Researcher: The target is a translation elongation factor-like protein from a Micrarchaeota archaeon, and its site spans strands and loops.

Target: MAKVLVGEVDHVFGKLNVAALKLKGELKVGDRISIENKEGTTVVQETITSMQVVHKPVEVAQAGDDITIKVAGKVHAGNLVYKITEG

Starting minibinder: DESFEFLLNILEDLFDYFYDELGVEVDTSRYKRIAKSGDREALIEFIKEFLIEYAKYFKDKNVVVLFYMIVYEAKDPELEELFQKVLKENQ

Folding the sequences together gives this model.
């Protein structure tokens, strides 16, 4: 399964179940992602259903963007975010 | 009220962010009384006062992100105007 690093978890808003990410690559609504801890273990694998830049929904976000996404699992600051490129 | 509870959740993440990331302990005694009462108008007035009191922290990107969520959910024109002013003054 091929994957590309697209970002890192900057902060987790635990009451909202939202992760703030700093992007290092392009991410689109509909992409599948894998979030891994520092040991390289996948802690969350899901399809992006929505993203926001600042407070506005976007369909595409770019390297350098700060975005928020809803997350279904427990993630932590420093976790790495990969886009799954073959499926 | 789902809207009221959503505002409370955003505010609690905001207070936690202030403590954990900024080293600032917000006095939440009045917030807690308002939250228990369910008084939405009082909560919006608290939010306006919070914005003014902590304006200097609105240079932090995550404070701004959380506050955009508050403003969007609150749907209060005076709060929105005040927020935009604070953003301009604290860039």
């Amino acid at each position: 399964m091929a994957k590309v690093l697209v970002g890192e978890v900057d902060h987790v808003f635990g009451k909202l179940n939202v992760a703030a990410l700093k992007l290092k690559g392009e991410l689109k609504v509909g992409d599948r992602i894998s979030i891994e801890n520092k040991e390289g273990t996948t802690v969350v694998q899901e399809t992006i259903t929505s993203m926001q830049v600042v407070h506005k929904p976007v369909e595409v976000a770019q390297a350098g963007d700060d975005i928020t996404i809803k997350v279904a699992g427990k993630v932590h600051a420093g976790n790495l975010v990969y886009k799954i490129t073959e499926g | 009220d789902e809207s009221f509870e959503f505002l409370l959740n955003i505010l609690e993440d905001l207070f936690d962010y202030f403590y954990d990331e900024l080293g600032v302990e917000v006095d939440t005694s009045r917030y807690k009384r308002i939250a228990k009462s369910g008084d939405r108008e009082a909560l919006i007035e608290f939010i306006k006062e919070f914005l003014i009191e902590y304006a200097k922290y609105f240079k932090d990107k995550n404070v701004v992100v959380l506050f955009y969520m508050i403003v969007y959910e609150a749907k209060d024109p005076e709060l929105e105007e005040l927020f935009q002013k604070v953003l301009k003054e604290n860039q």

Modeller: All structures and outcomes here are computed predictions, not measurements. Binder helix 1 meets the target around His11, Phe13 and the Gly14–Leu16 loop, while helix 4 reaches target Asp10, Phe13, Val54, His55 and Asp66.

Researcher: Each step mutates the incumbent, the best binder so far. What about glutamate 12 to phenylalanine with aspartate 13 to asparagine?

Modeller: Predicted affinity is far lower, and no reliable complex emerges. Binder Glu12 had a salt bridge to target Lys15, and binder Asp13 hydrogen-bonded to the loop's backbone. Losing either helix 1 carboxylate could be responsible.

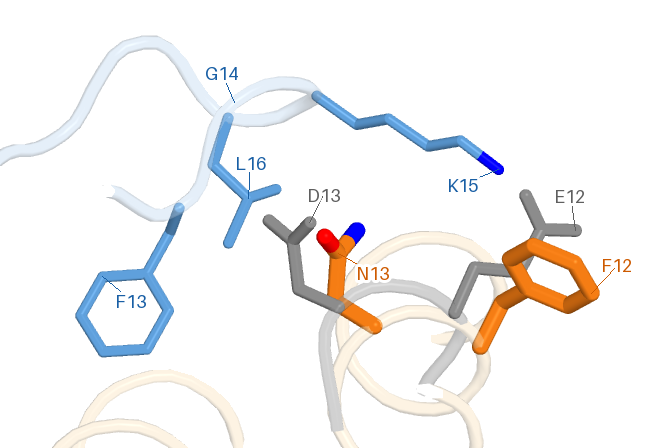
Glutamate 12 to phenylalanine and aspartate 13 to asparagine, with old side chains gray, new ones orange and target Phe13–Leu16 blue. In every panel, a dashed line is a polar contact in that particular model; a bond that most other predictions lack is treated as absent in the text.

Researcher: Isoleucine 10 to glutamate with glutamate 12 to aspartate?

Modeller: The pair is predicted to be severely damaging, leaving the binder's placement uncertain. A charge replaces the hydrophobic contact with target Leu16, and the shorter acid may reach target Lys15 less easily.

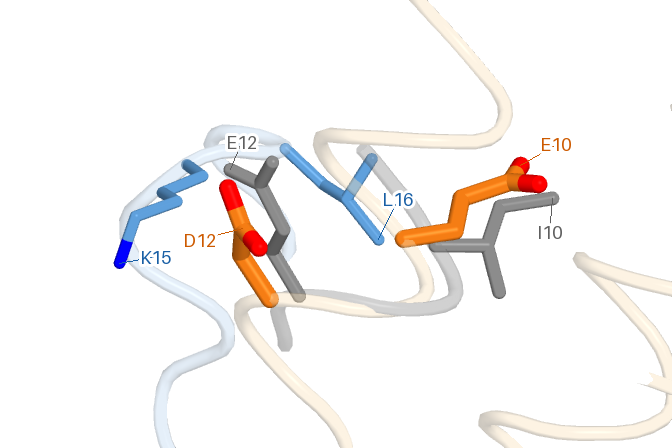
Isoleucine 10 to glutamate and glutamate 12 to aspartate, beside target Lys15 and Leu16.

Researcher: In helix 4, valine 65 to phenylalanine with tyrosine 72 to aspartate?

Modeller: This is superior by the score and becomes the incumbent. Binder Val65 only grazed target Val54 and Thr68; the ring lies against both, plus Phe13 and Val18. Binder position 72 has no lasting contact either way, so filling this largely hydrophobic patch is the likelier cause, though it is not isolated. Elsewhere, binder Tyr17, Glu21 and Met69 gain interactions with target Phe13, His11 and Leu16 respectively, while binder Asn62 loses its hydrogen bond to target Asp10.

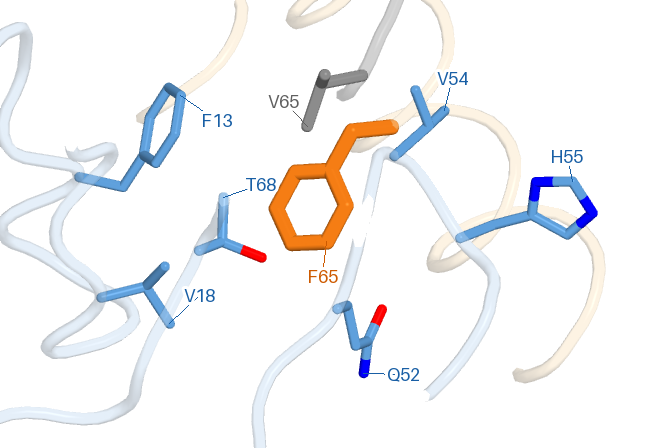
Valine 65 to phenylalanine, among target Phe13, Val18, Val54 and Thr68.

Researcher: Asparagine 9 to glutamine with lysine 61 to tyrosine?

Modeller: That is predicted to bind more weakly. Binder position 9 still touches target Lys15. Binder Tyr61 keeps lysine's contact with target Asp66 and adds others, including hydrogen bonds to the Val54 and Asp66 backbone. Losing a positive charge near that acid may outweigh them.

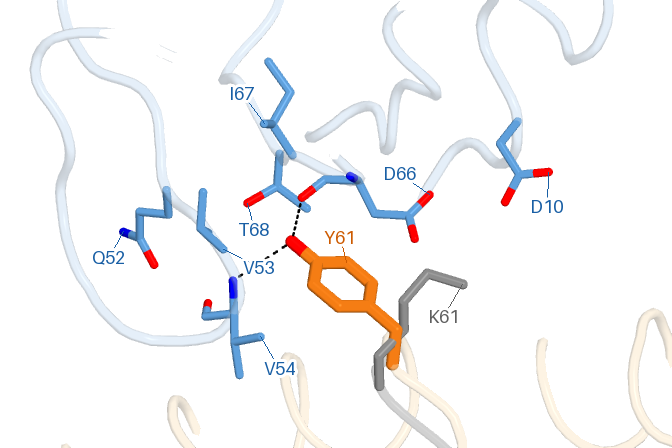
Lysine 61 to tyrosine, near target Val54, Asp66, Ile67 and Thr68.

Researcher: Phenylalanine 6 to tryptophan with glutamate 21 to tyrosine, both in helix 1?

Modeller: The result is far inferior by the score. Binder position 6 still meets target Leu16, and position 21 still hydrogen-bonds to target His11, so the contacts don't explain the drop.

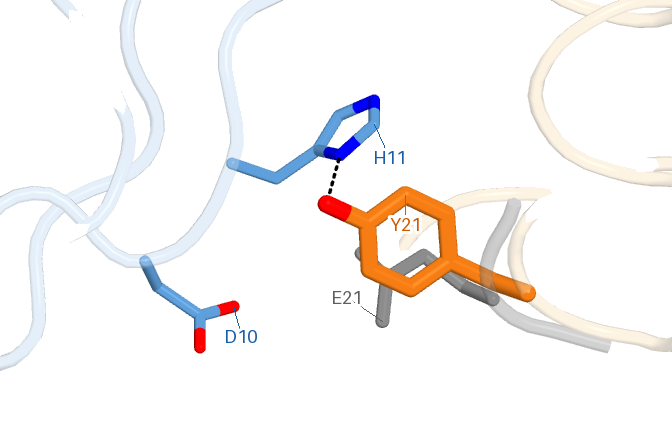
Glutamate 21 to tyrosine, beside target Asp10 and His11.

Researcher: Asparagine 9 to aspartate with valine 64 to leucine?

Modeller: Predicted affinity is higher, and both mutations carry forward. Contacts are unchanged: binder position 9 rests against target Lys15, and position 64 only brushes target Val54. An added negative charge beside that lysine plausibly helps, though the leucine may contribute.

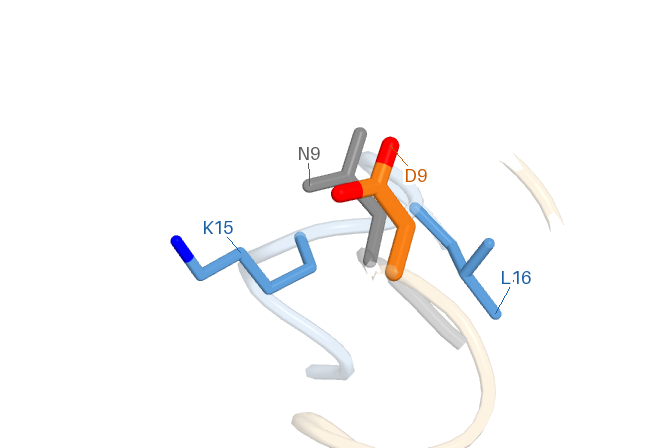
Asparagine 9 to aspartate, near target Lys15 and Leu16.

Researcher: Isoleucine 10 to tryptophan with aspartate 13 to leucine?

Modeller: This step is predicted to be very damaging, with no dependable binding arrangement. Leucine's side chain cannot reproduce aspartate's hydrogen bonds to the target loop, and tryptophan may crowd target Leu16 where isoleucine fitted.

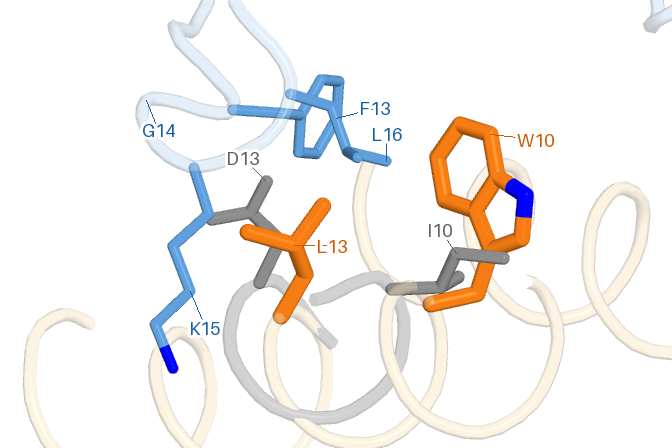
Isoleucine 10 to tryptophan and aspartate 13 to leucine, by target Phe13–Leu16.

Researcher: Lysine 61 to histidine with phenylalanine 65 to leucine?

Modeller: The variant is predicted to bind much more weakly. Binder position 61 trades its salt bridge with target Asp66 for a hydrogen bond to target Asp10. Binder Leu65 keeps target Val54 and Thr68 but misses Phe13 and Val18, suggesting it is too small to span the patch.

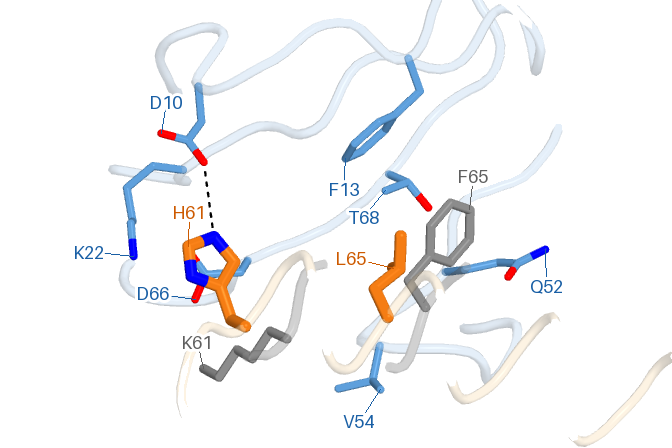
Lysine 61 to histidine and phenylalanine 65 to leucine, with target Asp10, Phe13, Val54 and Asp66.

Researcher: And lysine 61 to histidine with asparagine 62 to tryptophan?

Modeller: It is inferior to the incumbent by the score. Binder Trp62 extends asparagine's contact with target Phe13 to Ala20, Asp66, Ile67 and Thr68. However, the salt bridge to target Asp66 becomes a hydrogen bond, a loss the broader contact may not repay.

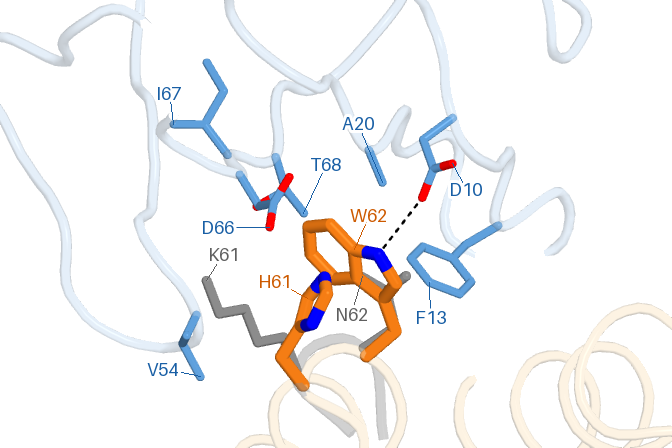
Lysine 61 to histidine and asparagine 62 to tryptophan, near target Phe13, Ala20 and Asp66.

Researcher: Aspartate 13 to leucine with tyrosine 17 to serine?

Modeller: Predicted affinity is much lower, and the binder cannot be placed with confidence. Helix 1 gives up both its loop-binding carboxylate and the ring that lay against target His11 and Phe13.

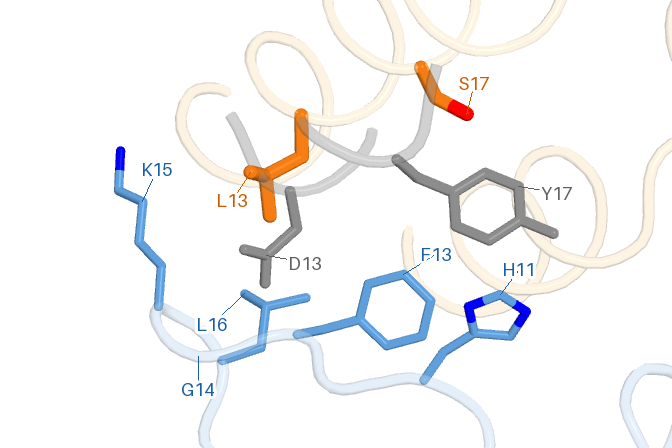
Aspartate 13 to leucine and tyrosine 17 to serine, with target His11 and Phe13–Leu16.

Researcher: Phenylalanine 65 to tyrosine with methionine 69 to tyrosine?

Modeller: Together they are predicted to be highly damaging. Binder Tyr65 keeps phenylalanine's partners, but its hydroxyl may be costly to bury. Binder position 69 exchanges hydrophobic contact with target Leu16 for a hydrogen bond to target Gln52. Either could be at fault.

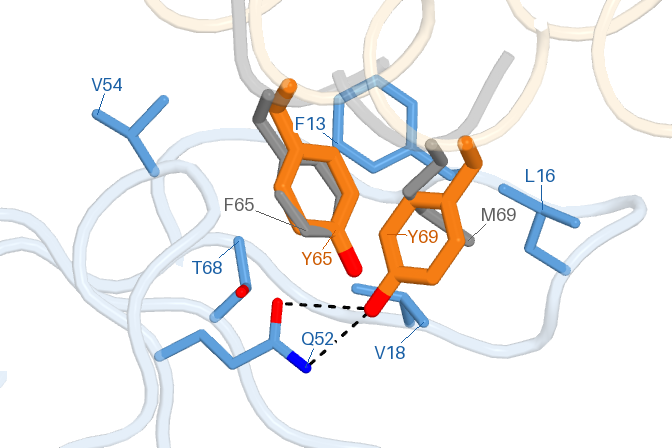
Phenylalanine 65 to tyrosine and methionine 69 to tyrosine, among target Phe13, Leu16, Val18 and Gln52.

Researcher: Isoleucine 10 to leucine with aspartate 13 to serine?

Modeller: Weaker binding is predicted. Binder Leu10 retains target Leu16, but binder Ser13 only skims the loop, without aspartate's backbone hydrogen bonds. Binder Phe6, Asp9 and Tyr17 also lose contacts, suggesting a looser helix 1.

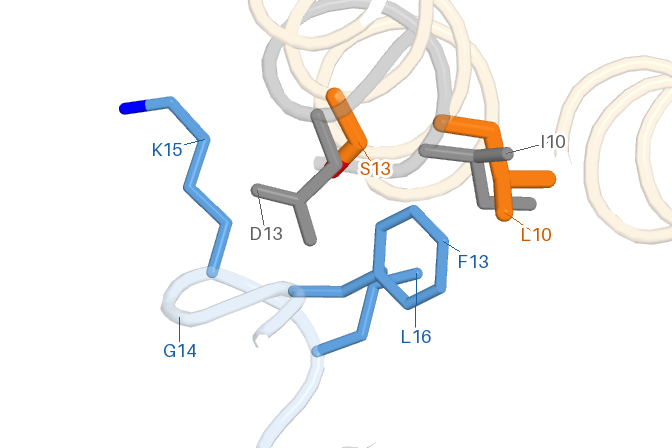
Isoleucine 10 to leucine and aspartate 13 to serine, beside target Phe13–Leu16.

Researcher: Phenylalanine 6 to serine with lysine 61 to tryptophan?

Modeller: By the score, this is greatly inferior. Binder Ser6 lets go of target Leu16, and binder Trp61 touches target Val54 without lysine's salt bridge to Asp66. Both losses probably matter.

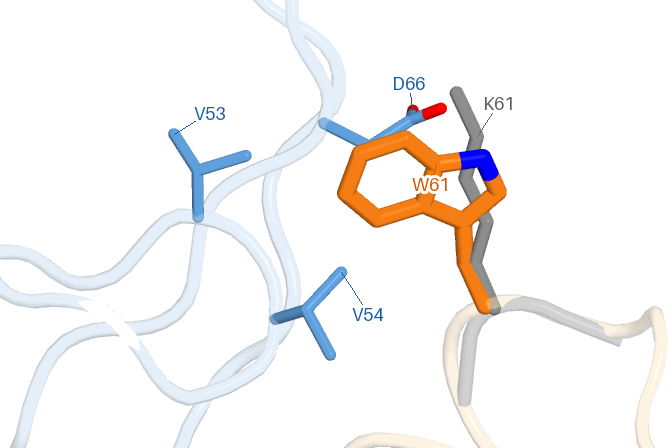
Lysine 61 to tryptophan, near target Val53, Val54 and Asp66.

Researcher: Leucine 8 to glutamine with asparagine 62 to leucine?

Modeller: This is predicted to bind more tightly and becomes the incumbent. Binder Leu62 keeps target Phe13 and adds Ala20, nonpolar partners that likely suit leucine. Binder position 8 has no persistent contact before or after, though its effect is not separated. Binder Met69 leaves target Leu16, and binder Lys61 sits less snugly against target Asp66 but keeps the salt bridge.

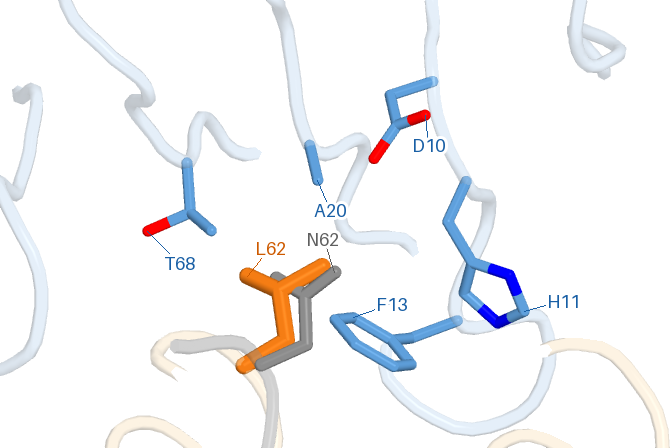
Asparagine 62 to leucine, beside target Phe13 and Ala20.

Researcher: Tyrosine 17 to threonine with glutamate 21 to asparagine?

Modeller: Predicted affinity is sharply lower. Both shorter side chains scarcely reach target His11, so the hydrogen bond goes, as does the ring's firm contact there and with target Phe13. Helix 4 contacts shift too, with losses at target Ala20 and Val54.

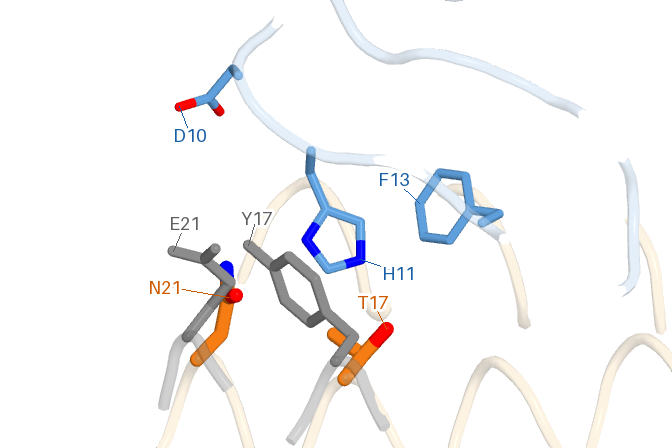
Tyrosine 17 to threonine and glutamate 21 to asparagine, near target His11 and Phe13.

Researcher: Leucine 62 to valine with leucine 66 to lysine?

Modeller: These mutations are predicted to be strongly damaging, and no trustworthy complex results. Both binder leucines touched target Phe13; valine may fall short, while lysine brings a charge to a nonpolar contact.

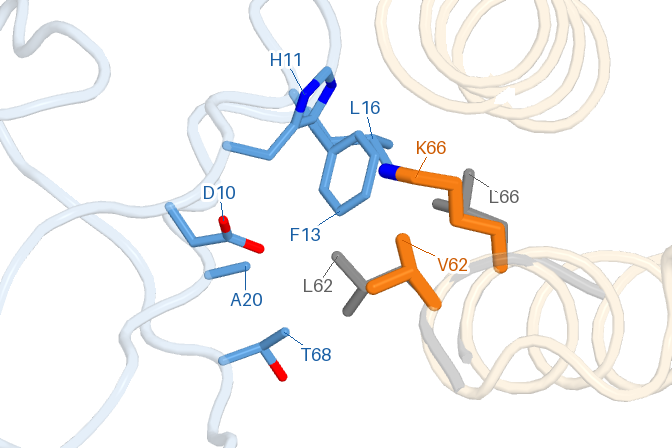
Leucine 62 to valine and leucine 66 to lysine, overlaid on the incumbent's pose near target Phe13 and Ala20.

Researcher: Which design is best overall?

Modeller: The incumbent, which is far superior to the start by the score and has a confidently predicted interface. It carries leucine 8 to glutamine, asparagine 9 to aspartate, asparagine 62 to leucine, valine 64 to leucine, valine 65 to phenylalanine and tyrosine 72 to aspartate.

Its sequence: DESFEFLQDILEDLFDYFYDELGVEVDTSRYKRIAKSGDREALIEFIKEFLIEYAKYFKDKLVLFLFYMIVDEAKDPELEELFQKVLKENQ

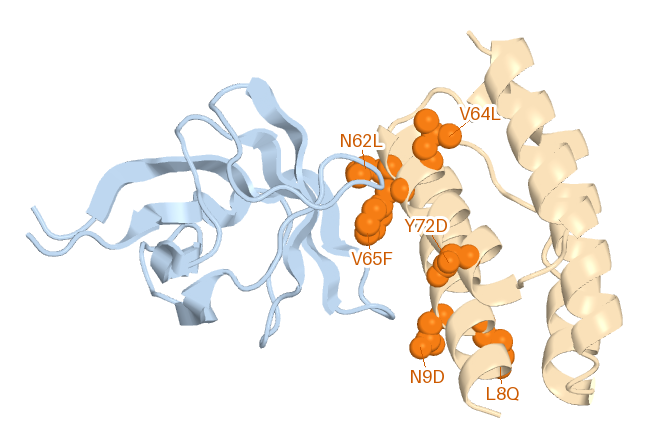
The final complex, with the target pale blue, the binder pale orange and mutated side chains as orange spheres.

Researcher: What does this target want from a binder?

Modeller: On binder helix 1, the predictions favor acids facing the target loop: Asp13 for its backbone, and Asp9 and Glu12 for its Lys15. They also favor hydrophobic Phe6 and Ile10 against target Leu16, with Tyr17 and Glu21 long enough to reach target His11. On binder helix 4, they favor nonpolar Leu62, Phe65 and Leu66 around target Phe13, and positive Lys61 near target Asp66.

Because the mutations come in pairs, these individual preferences are inferences. The predictions argue against replacing binder Asp13 or Lys61, shortening side chains that reach target His11 or Phe13, and putting polar groups into hydrophobic contacts. A bulkier residue with extra contacts does not ensure higher predicted affinity.